# An antibody Fv interface on a Bacillales spore coat protein

The surface covered by this antibody Fv, on a spore coat protein from Bacillales, was mostly helical. It mixed apolar and polar side chains and took in a short loop of glutamines.

Target sequence: MMEPISTKELDYVTDSMSNEDLIIKQCAVLAASTQQNATHSLCMDIINVHNHHYNTLMQTLHQHVPMAPTQNYN

Starting Fv: VH: QVQLVQSGAEVKKPGASVKVSCKASGYTFTDHSIHWVRQAPGQGLEWMGWIRPLLGLTNYAQKVQGRVTMTADTSTSTAYMDLRSLRSDDTAVYYCARLLGLKGLTVWGQGTTVTVSS VL: DIVMTQTPLSLSVTPGQPASISCKSSQSLLDEGVGNLLYWYLQKPGQPPQLLIYEASNRASGVPDRFSGSGSGTDFTLKISRVEAEDVGIYYCMQGLQTPFTFGQGTKVEIK

The predicted pose of the binder on its target:
Amino acid sequence: MMEPISTKELDYVTDSMSNEDLIIKQCAVLAASTQQNATHSLCMDIINVHNHHYNTLMQTLHQHVPMAPTQNYN
Amino acid sequence: QVQLVQSGAEVKKPGASVKVSCKASGYTFTDHSIHWVRQAPGQGLEWMGWIRPLLGLTNYAQKVQGRVTMTADTSTSTAYMDLRSLRSDDTAVYYCARLLGLKGLTVWGQGTTVTVSS
Amino acid sequence: DIVMTQTPLSLSVTPGQPASISCKSSQSLLDEGVGNLLYWYLQKPGQPPQLLIYEASNRASGVPDRFSGSGSGTDFTLKISRVEAEDVGIYYCMQGLQTPFTFGQGTKVEIK
Repeated sequence: MMEPISTKELDYVTDSMSNEDLIIKQCAVLAASTQQNATHSLCMDIINVHNHHYNTLMQTLHQHVPMAPTQNYN
Repeated sequence: QVQLVQSGAEVKKPGASVKVSCKASGYTFTDHSIHWVRQAPGQGLEWMGWIRPLLGLTNYAQKVQGRVTMTADTSTSTAYMDLRSLRSDDTAVYYCARLLGLKGLTVWGQGTTVTVSS
Repeated sequence: DIVMTQTPLSLSVTPGQPASISCKSSQSLLDEGVGNLLYWYLQKPGQPPQLLIYEASNRASGVPDRFSGSGSGTDFTLKISRVEAEDVGIYYCMQGLQTPFTFGQGTKVEIK
């Protein structure tokens, strides 16, 4: 079991994941509404990059915080 | 090897529906859109729309809007095209193809013949 | 919708001789940031289309160098420097500037 993630680190990771998800959803709206293939392609590239970032952050949580924050013990 | 494998030929009556599958392999299914293109006998190619498996986003050609639903199952890497209220002029070979950004429709399925006859 | 017009619609070529196919669009296919979004496909008998040329002039992977694309704006050309038996089929141009993507009517290439 890896070292527990702090409450502050957990907040940072979860805030970062929320920002990635927002970017993905906003780009998805533009991708679905545009007829211009160059704009669509750019949106898809942005979505792919941020989806990768989101998954990396999720993996970080999985590796360091299998259950819950430890703040209750302090 | 990137590959798209489609379901087999279908014979339908007017008013019925058809659902064509397109199973992808050799790439990350959620990274790229799947486009659907059909070809009536002896005719050219007609674009029908696309689906992006990530988030299930779709865009349909105006001619089939309201009659088509495109879906994707990310657990099986399979895209589907469901065309309803079939008419005789829907008789065609239906292709799925993967769009690779500005490089275009780079990989195509083998095609699915759909015949609509009384 | 962008209308794509191919000429000729049919072409009969002696093996080893050149072939040339014209594709005209109803509006410019030039995207200022990326170039001309014009594509060439070959559909061999009984097969799905296969990509030959993307962005007007770039050969797709595995496409022989006897195939070349040129043109800009509304006027585009596919050339086959020496036609071989395996080149038989129907050639389509496609615009990929905007949806709906649209194709030319096709040019059937046959060997004499």

Every structure below was modelled, and every verdict on binding was a prediction drawn from the modelled interface rather than a measurement. Numbering is sequential along each chain, and binder residues are always marked heavy or light.

In the starting design, the heavy-chain loops lay against the helices, touching target I24, A28 and the stretch from N37 to N51, while CDR-L3 met target Q35, Q36 and N37. Each step made one mutation in the current lead, the best design up to that point.

## 1. Heavy S33->D

Heavy S33, in CDR-H1, had no steady contact with the target. With aspartate there, the modelled interface improved, and the variant became the current lead. The new side chain hydrogen-bonded to target H40, suggesting that a carboxylate suited this histidine, which can donate a hydrogen bond and carry positive charge.

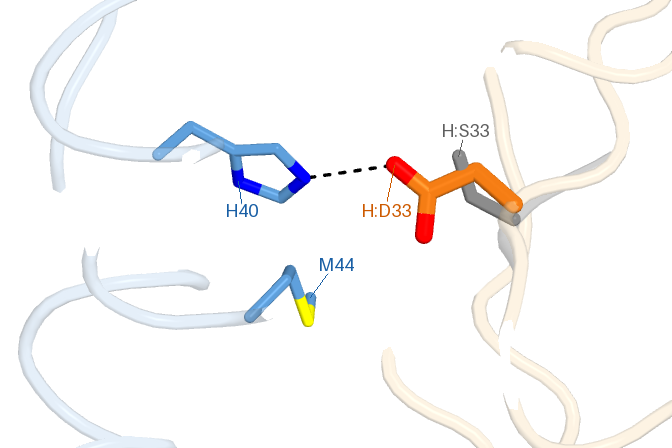
Heavy S33->D, with the old side chain in gray, the new one in orange, and target H40 and M44 in blue. Throughout, dashed lines are the polar contacts of just the one model drawn; the text follows the consensus of the predictions, so the two can differ.

## 2. Heavy R52->Y

In CDR-H2, heavy R52 rested against target M44 and hydrogen-bonded to target N48. The tyrosine variant ranked better and was carried forward. It kept both interactions and added packing against target I47, which heavy L55 now touched too. An aromatic ring probably matched this apolar patch better than a charged, flexible arginine.

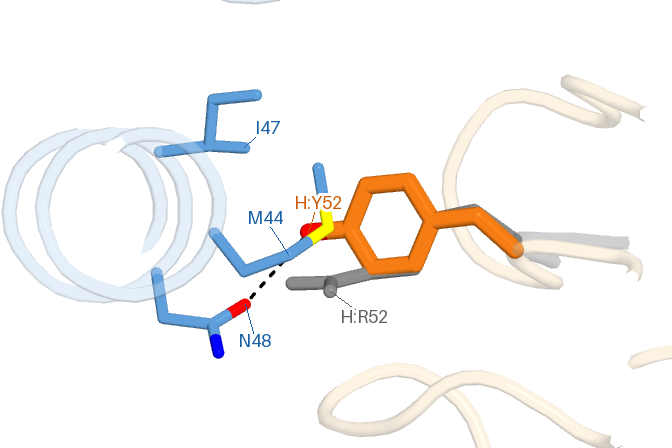
Heavy R52->Y beside target M44, I47 and N48.

## 3. Heavy D33->S

This step restored serine in place of heavy D33, which lay against target H40 and hydrogen-bonded to it. The result was a poorer predicted binder, so aspartate stayed. Serine touched target M44 instead, apparently an inadequate exchange for the histidine interaction.

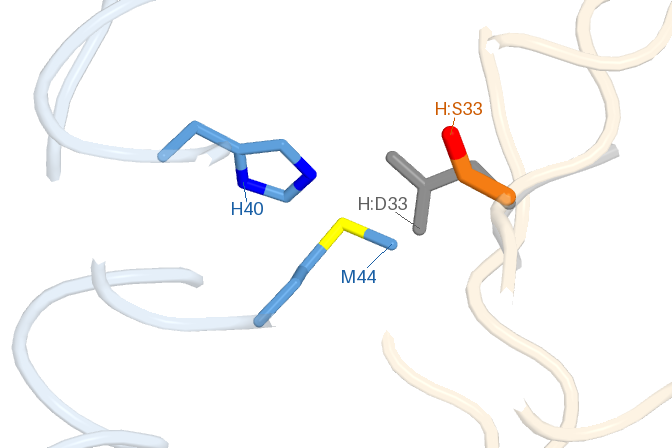
Heavy D33->S with target H40 and M44.

## 4. Light L97->Y

Light L97, in CDR-L3, shared a backbone-to-backbone hydrogen bond with target N37. Tyrosine left the ranking about the same and was not adopted. The bond persisted, as might be expected of an interaction that used neither side chain.

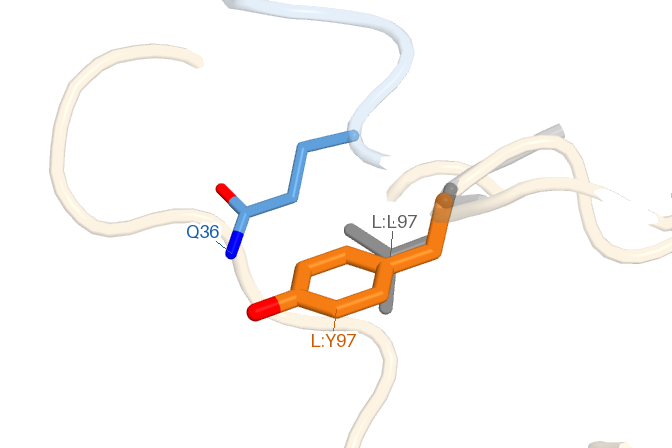
Light L97->Y near target Q36.

## 5. Light F101->Y

A hydroxyl was added to light F101, the CDR-L3 ring lying against target N37. The modelled interface deteriorated, and phenylalanine was retained. Tyrosine still touched that asparagine and also hydrogen-bonded to it, but heavy L102 in CDR-H3 lost contact with target A38. The longer side chain may have disturbed neighbouring packing.

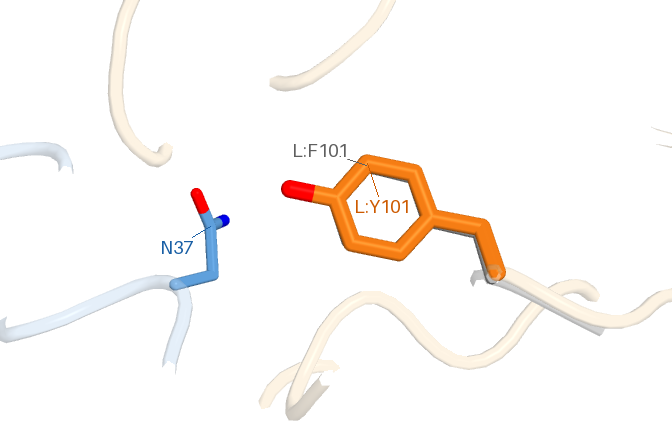
Light F101->Y beside target N37.

## 6. Heavy D33->A

Alanine removed the carboxylate through which heavy D33 engaged target H40. This variant ranked far worse and was set aside. Like serine, alanine touched only target M44. Its larger penalty may reflect the absence of any polar side-chain group near the histidine.

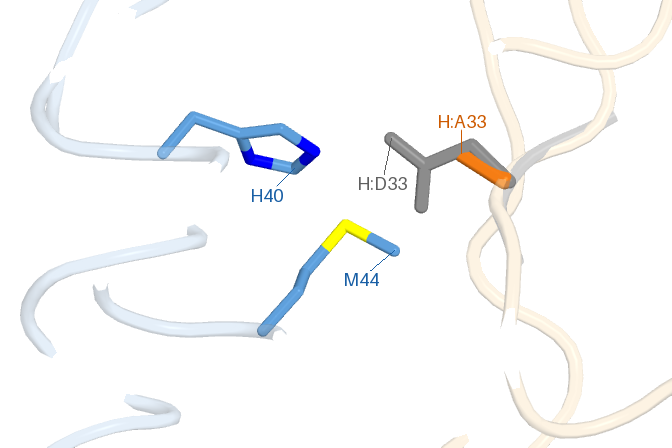
Heavy D33->A with target H40 and M44.

## 7. Heavy D33->T

Threonine next replaced heavy D33, the hydrogen-bond partner of target H40. Predicted binding was poorer, leaving the current lead in place. Threonine met target M44 instead of the histidine; elsewhere, heavy W50 gained contact with target A32 and heavy L102 parted from target A38. A hydroxyl seemed unable to stand in for the carboxylate.

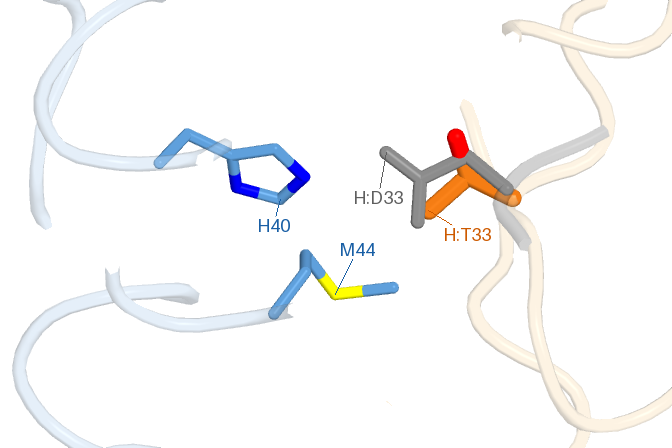
Heavy D33->T alongside target H40 and M44.

## 8. Heavy Y52->F

Heavy Y52 covered target M44 and I47 and hydrogen-bonded to target N48. Removing its hydroxyl made little difference to the ranking, and tyrosine was kept. Phenylalanine preserved the packing without the hydrogen bond, implying that the ring supplied most of the benefit in step 2.

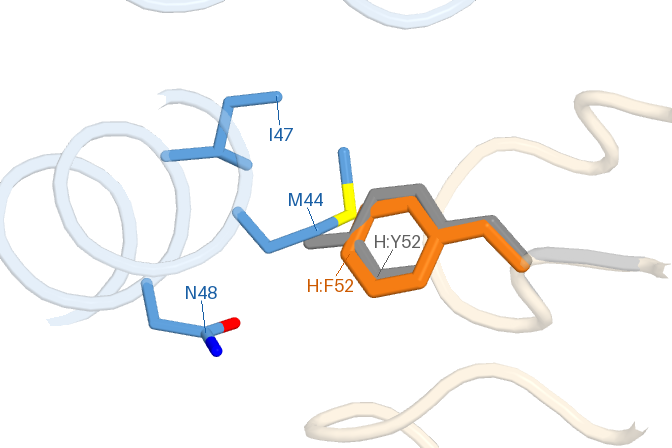
Heavy Y52->F with target M44, I47 and N48.

## 9. Light L97->S

Light L97, which met target N37 through its backbone, was shortened to serine. The variant ranked about level with the current lead, which stood. The main-chain hydrogen bond again survived. Since both a large aromatic and a small polar residue were tolerated, the side chain appeared to matter little.

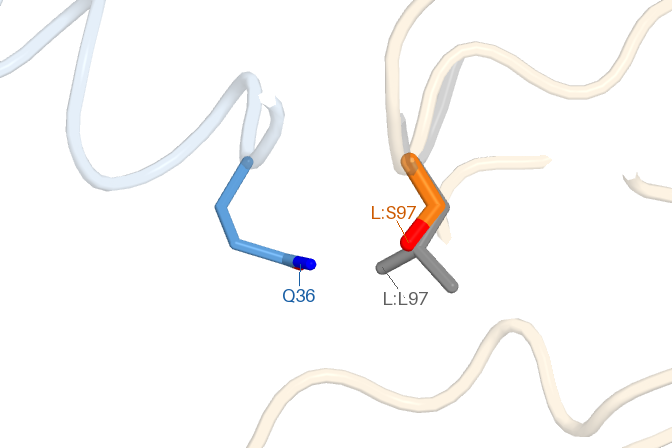
Light L97->S near target Q36.

## 10. Light F101->N

Asparagine replaced the ring of light F101, which had rested on target N37. Predicted binding was essentially unchanged, and the mutation was not kept. A hydrogen bond to target N37 took the place of the packing, while heavy D33 gained contact with target M44. These gains may have offset the loss of the ring.

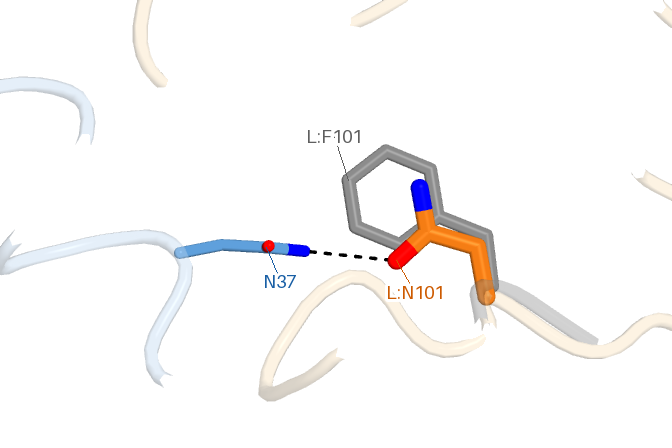
Light F101->N beside target N37.

## 11. Heavy D31->P

Heavy D31, in CDR-H1, touched target N48 and hydrogen-bonded to it through the binder's backbone. With proline, the modelled interface neither improved nor deteriorated appreciably, so the current lead remained. Proline kept the packing but lost the bond, which therefore seemed to contribute little.

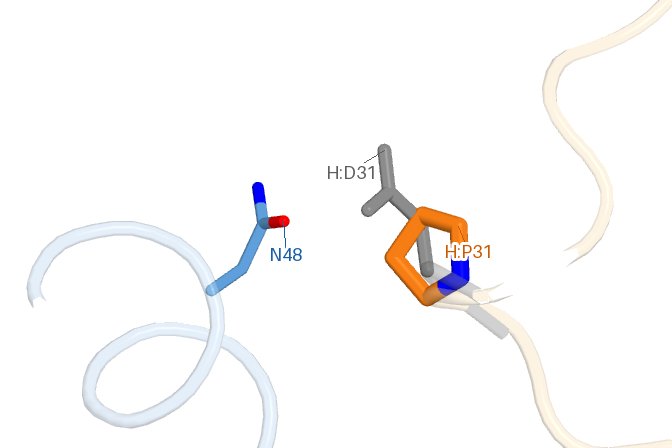
Heavy D31->P next to target N48.

## 12. Light Q98->T

In CDR-L3, light Q98 lay against target Q36 and formed a hydrogen bond with it. Threonine gave a comparable predicted binder and was not carried forward. It lacked the bond but touched both target Q35 and Q36, suggesting that simple contact with this loop sufficed here.

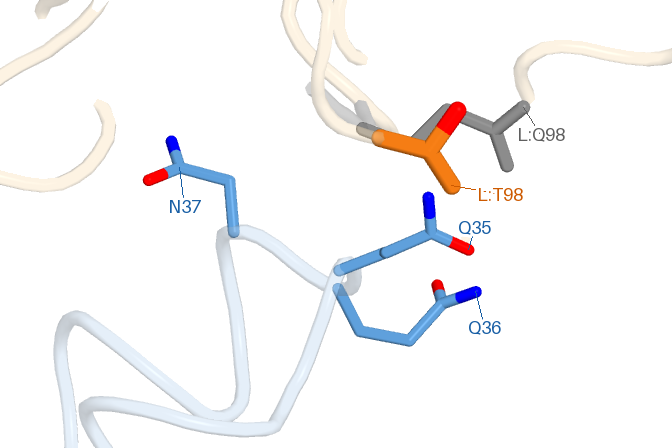
Light Q98->T with target Q35, Q36 and N37.

## 13. Light G96->L

Leucine introduced a side chain at light G96, a CDR-L3 residue whose backbone hydrogen-bonded to target N37. The design ranked worse, and glycine stayed. The bond remained and heavy D33 gained contact with target M44, but heavy L102 no longer reached target A38. Added bulk or reduced backbone freedom may have unsettled the adjacent loops.

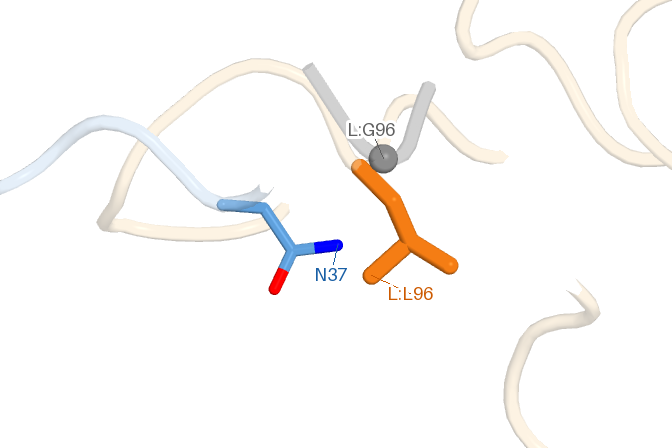
Light G96->L beside target N37.

## 14. Heavy L57->D

Heavy L57, in CDR-H2, spanned target A28 and A32. When it became aspartate, the modelled interface deteriorated, and the mutation was dropped. Only the contact with target A32 remained. Alanine methyl groups offer a carboxylate no partner, so placing a charge against them was probably costly.

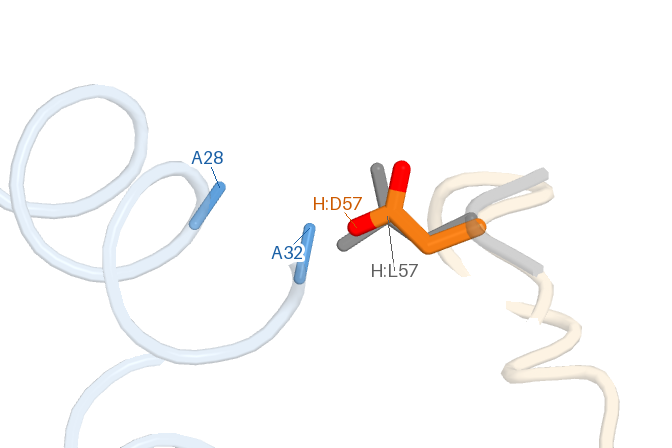
Heavy L57->D with target A28 and A32.

## 15. Heavy L55->V

Valine shortened heavy L55, a CDR-H2 residue in contact with target I47. This made a poorer predicted binder, and leucine was retained. Valine lost the isoleucine and only grazed target A28, suggesting that the position needed reach as well as apolar character.

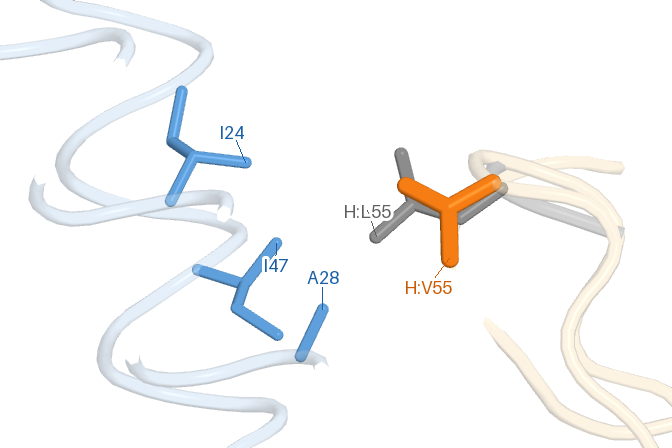
Heavy L55->V among target I24, A28 and I47.

## 16. Light E32->I

Light E32, in CDR-L1, made no persistent contact with the target. The isoleucine variant ranked much the same and did not displace the current lead. Isoleucine found no steady partner either, consistent with a position outside the interface.

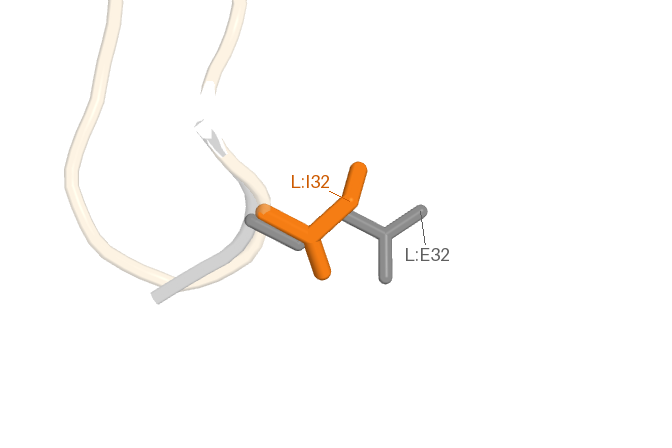
Light E32->I, with no target residue near enough to be drawn.

## 17. Light F101->P

Proline was substituted for light F101 and its ring contact with target N37. The modelled interface deteriorated sharply, and the variant was discarded. Proline still touched that asparagine, but the Fv shifted on the target. Heavy L102 gained contact with target L42 and a backbone hydrogen bond to target D45, and light L37 met target A38. Meanwhile, heavy D31 and heavy Y52 lost their hydrogen bonds to target N48, and the tyrosine left target I47. Proline's constrained backbone may have reshaped CDR-L3, with effects across the site.

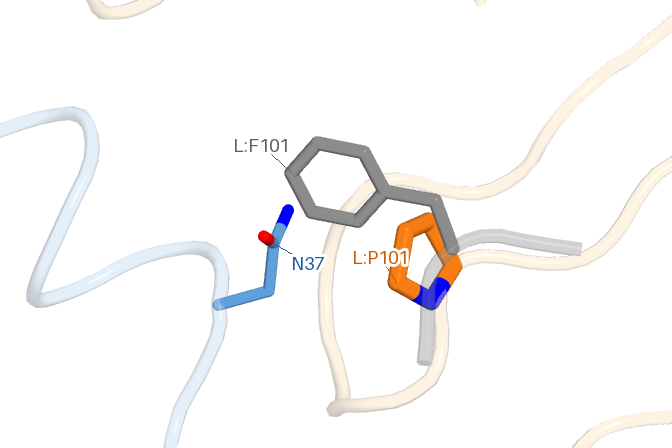
Light F101->P near target N37, with the old binder laid onto the new pose.

## 18. Heavy D31->E

Glutamate lengthened heavy D31, which touched target N48 and made a backbone hydrogen bond to it. The variant was a better predicted binder and became the current lead. Both interactions survived, and a hydrogen bond to target H52 appeared. The extra methylene probably brought the carboxylate within reach of this histidine.

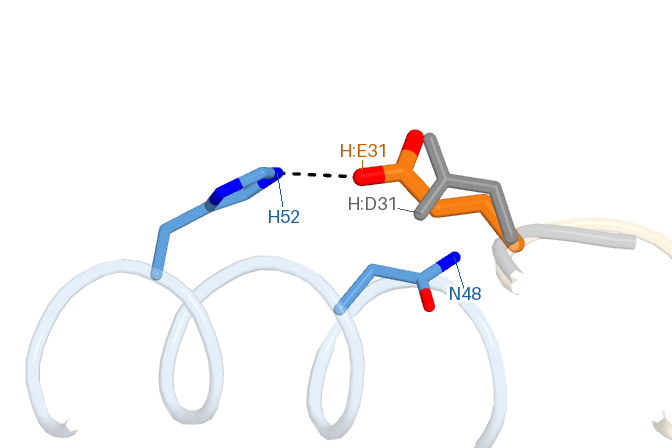
Heavy D31->E with target N48 and H52.

## The final design and the preferences of the site

The best design of the series carried heavy D31->E, heavy S33->D and heavy R52->Y, with the light chain unchanged. It ranked far better than the start, and its interface was predicted with moderate confidence.

Final Fv: VH: QVQLVQSGAEVKKPGASVKVSCKASGYTFTEHDIHWVRQAPGQGLEWMGWIYPLLGLTNYAQKVQGRVTMTADTSTSTAYMDLRSLRSDDTAVYYCARLLGLKGLTVWGQGTTVTVSS VL: DIVMTQTPLSLSVTPGQPASISCKSSQSLLDEGVGNLLYWYLQKPGQPPQLLIYEASNRASGVPDRFSGSGSGTDFTLKISRVEAEDVGIYYCMQGLQTPFTFGQGTKVEIK

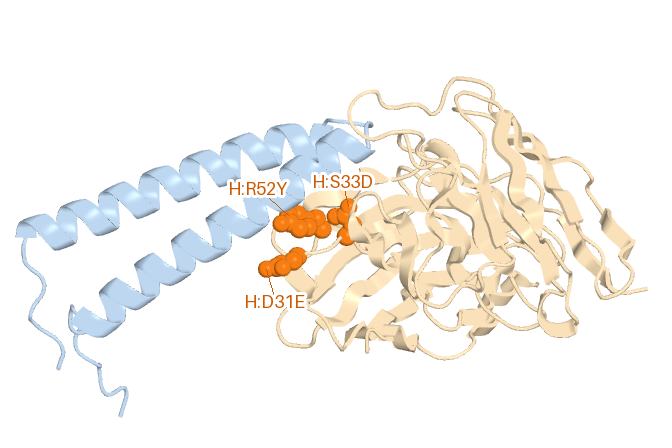
The whole final complex, with the target in pale blue, the binder in pale orange, and side chains that differ from the start as orange spheres.

The predictions favoured acidic side chains facing the target's histidines: aspartate at heavy 33 for target H40, and the longer glutamate at heavy 31 for target H52. Between these histidines, target M44 and I47 were well served by an aromatic ring at heavy 52, with or without a hydroxyl. Leucines at heavy 55 and heavy 57 extended the apolar contact over target I24, I47, A28 and A32. Heavy W50, heavy L54 and heavy L102 also touched the target but were never varied.

The light chain held target N37 and Q35 through backbone hydrogen bonds from light L97 and light T99, respectively. Light 97 and light 98 tolerated the side chains tried, and light 101 accepted phenylalanine or asparagine. The predictions disfavoured small neutral residues at heavy 33, the shorter valine at heavy 55, a negative charge at heavy 57, a bulky replacement for light G96, and tyrosine or especially proline at light 101.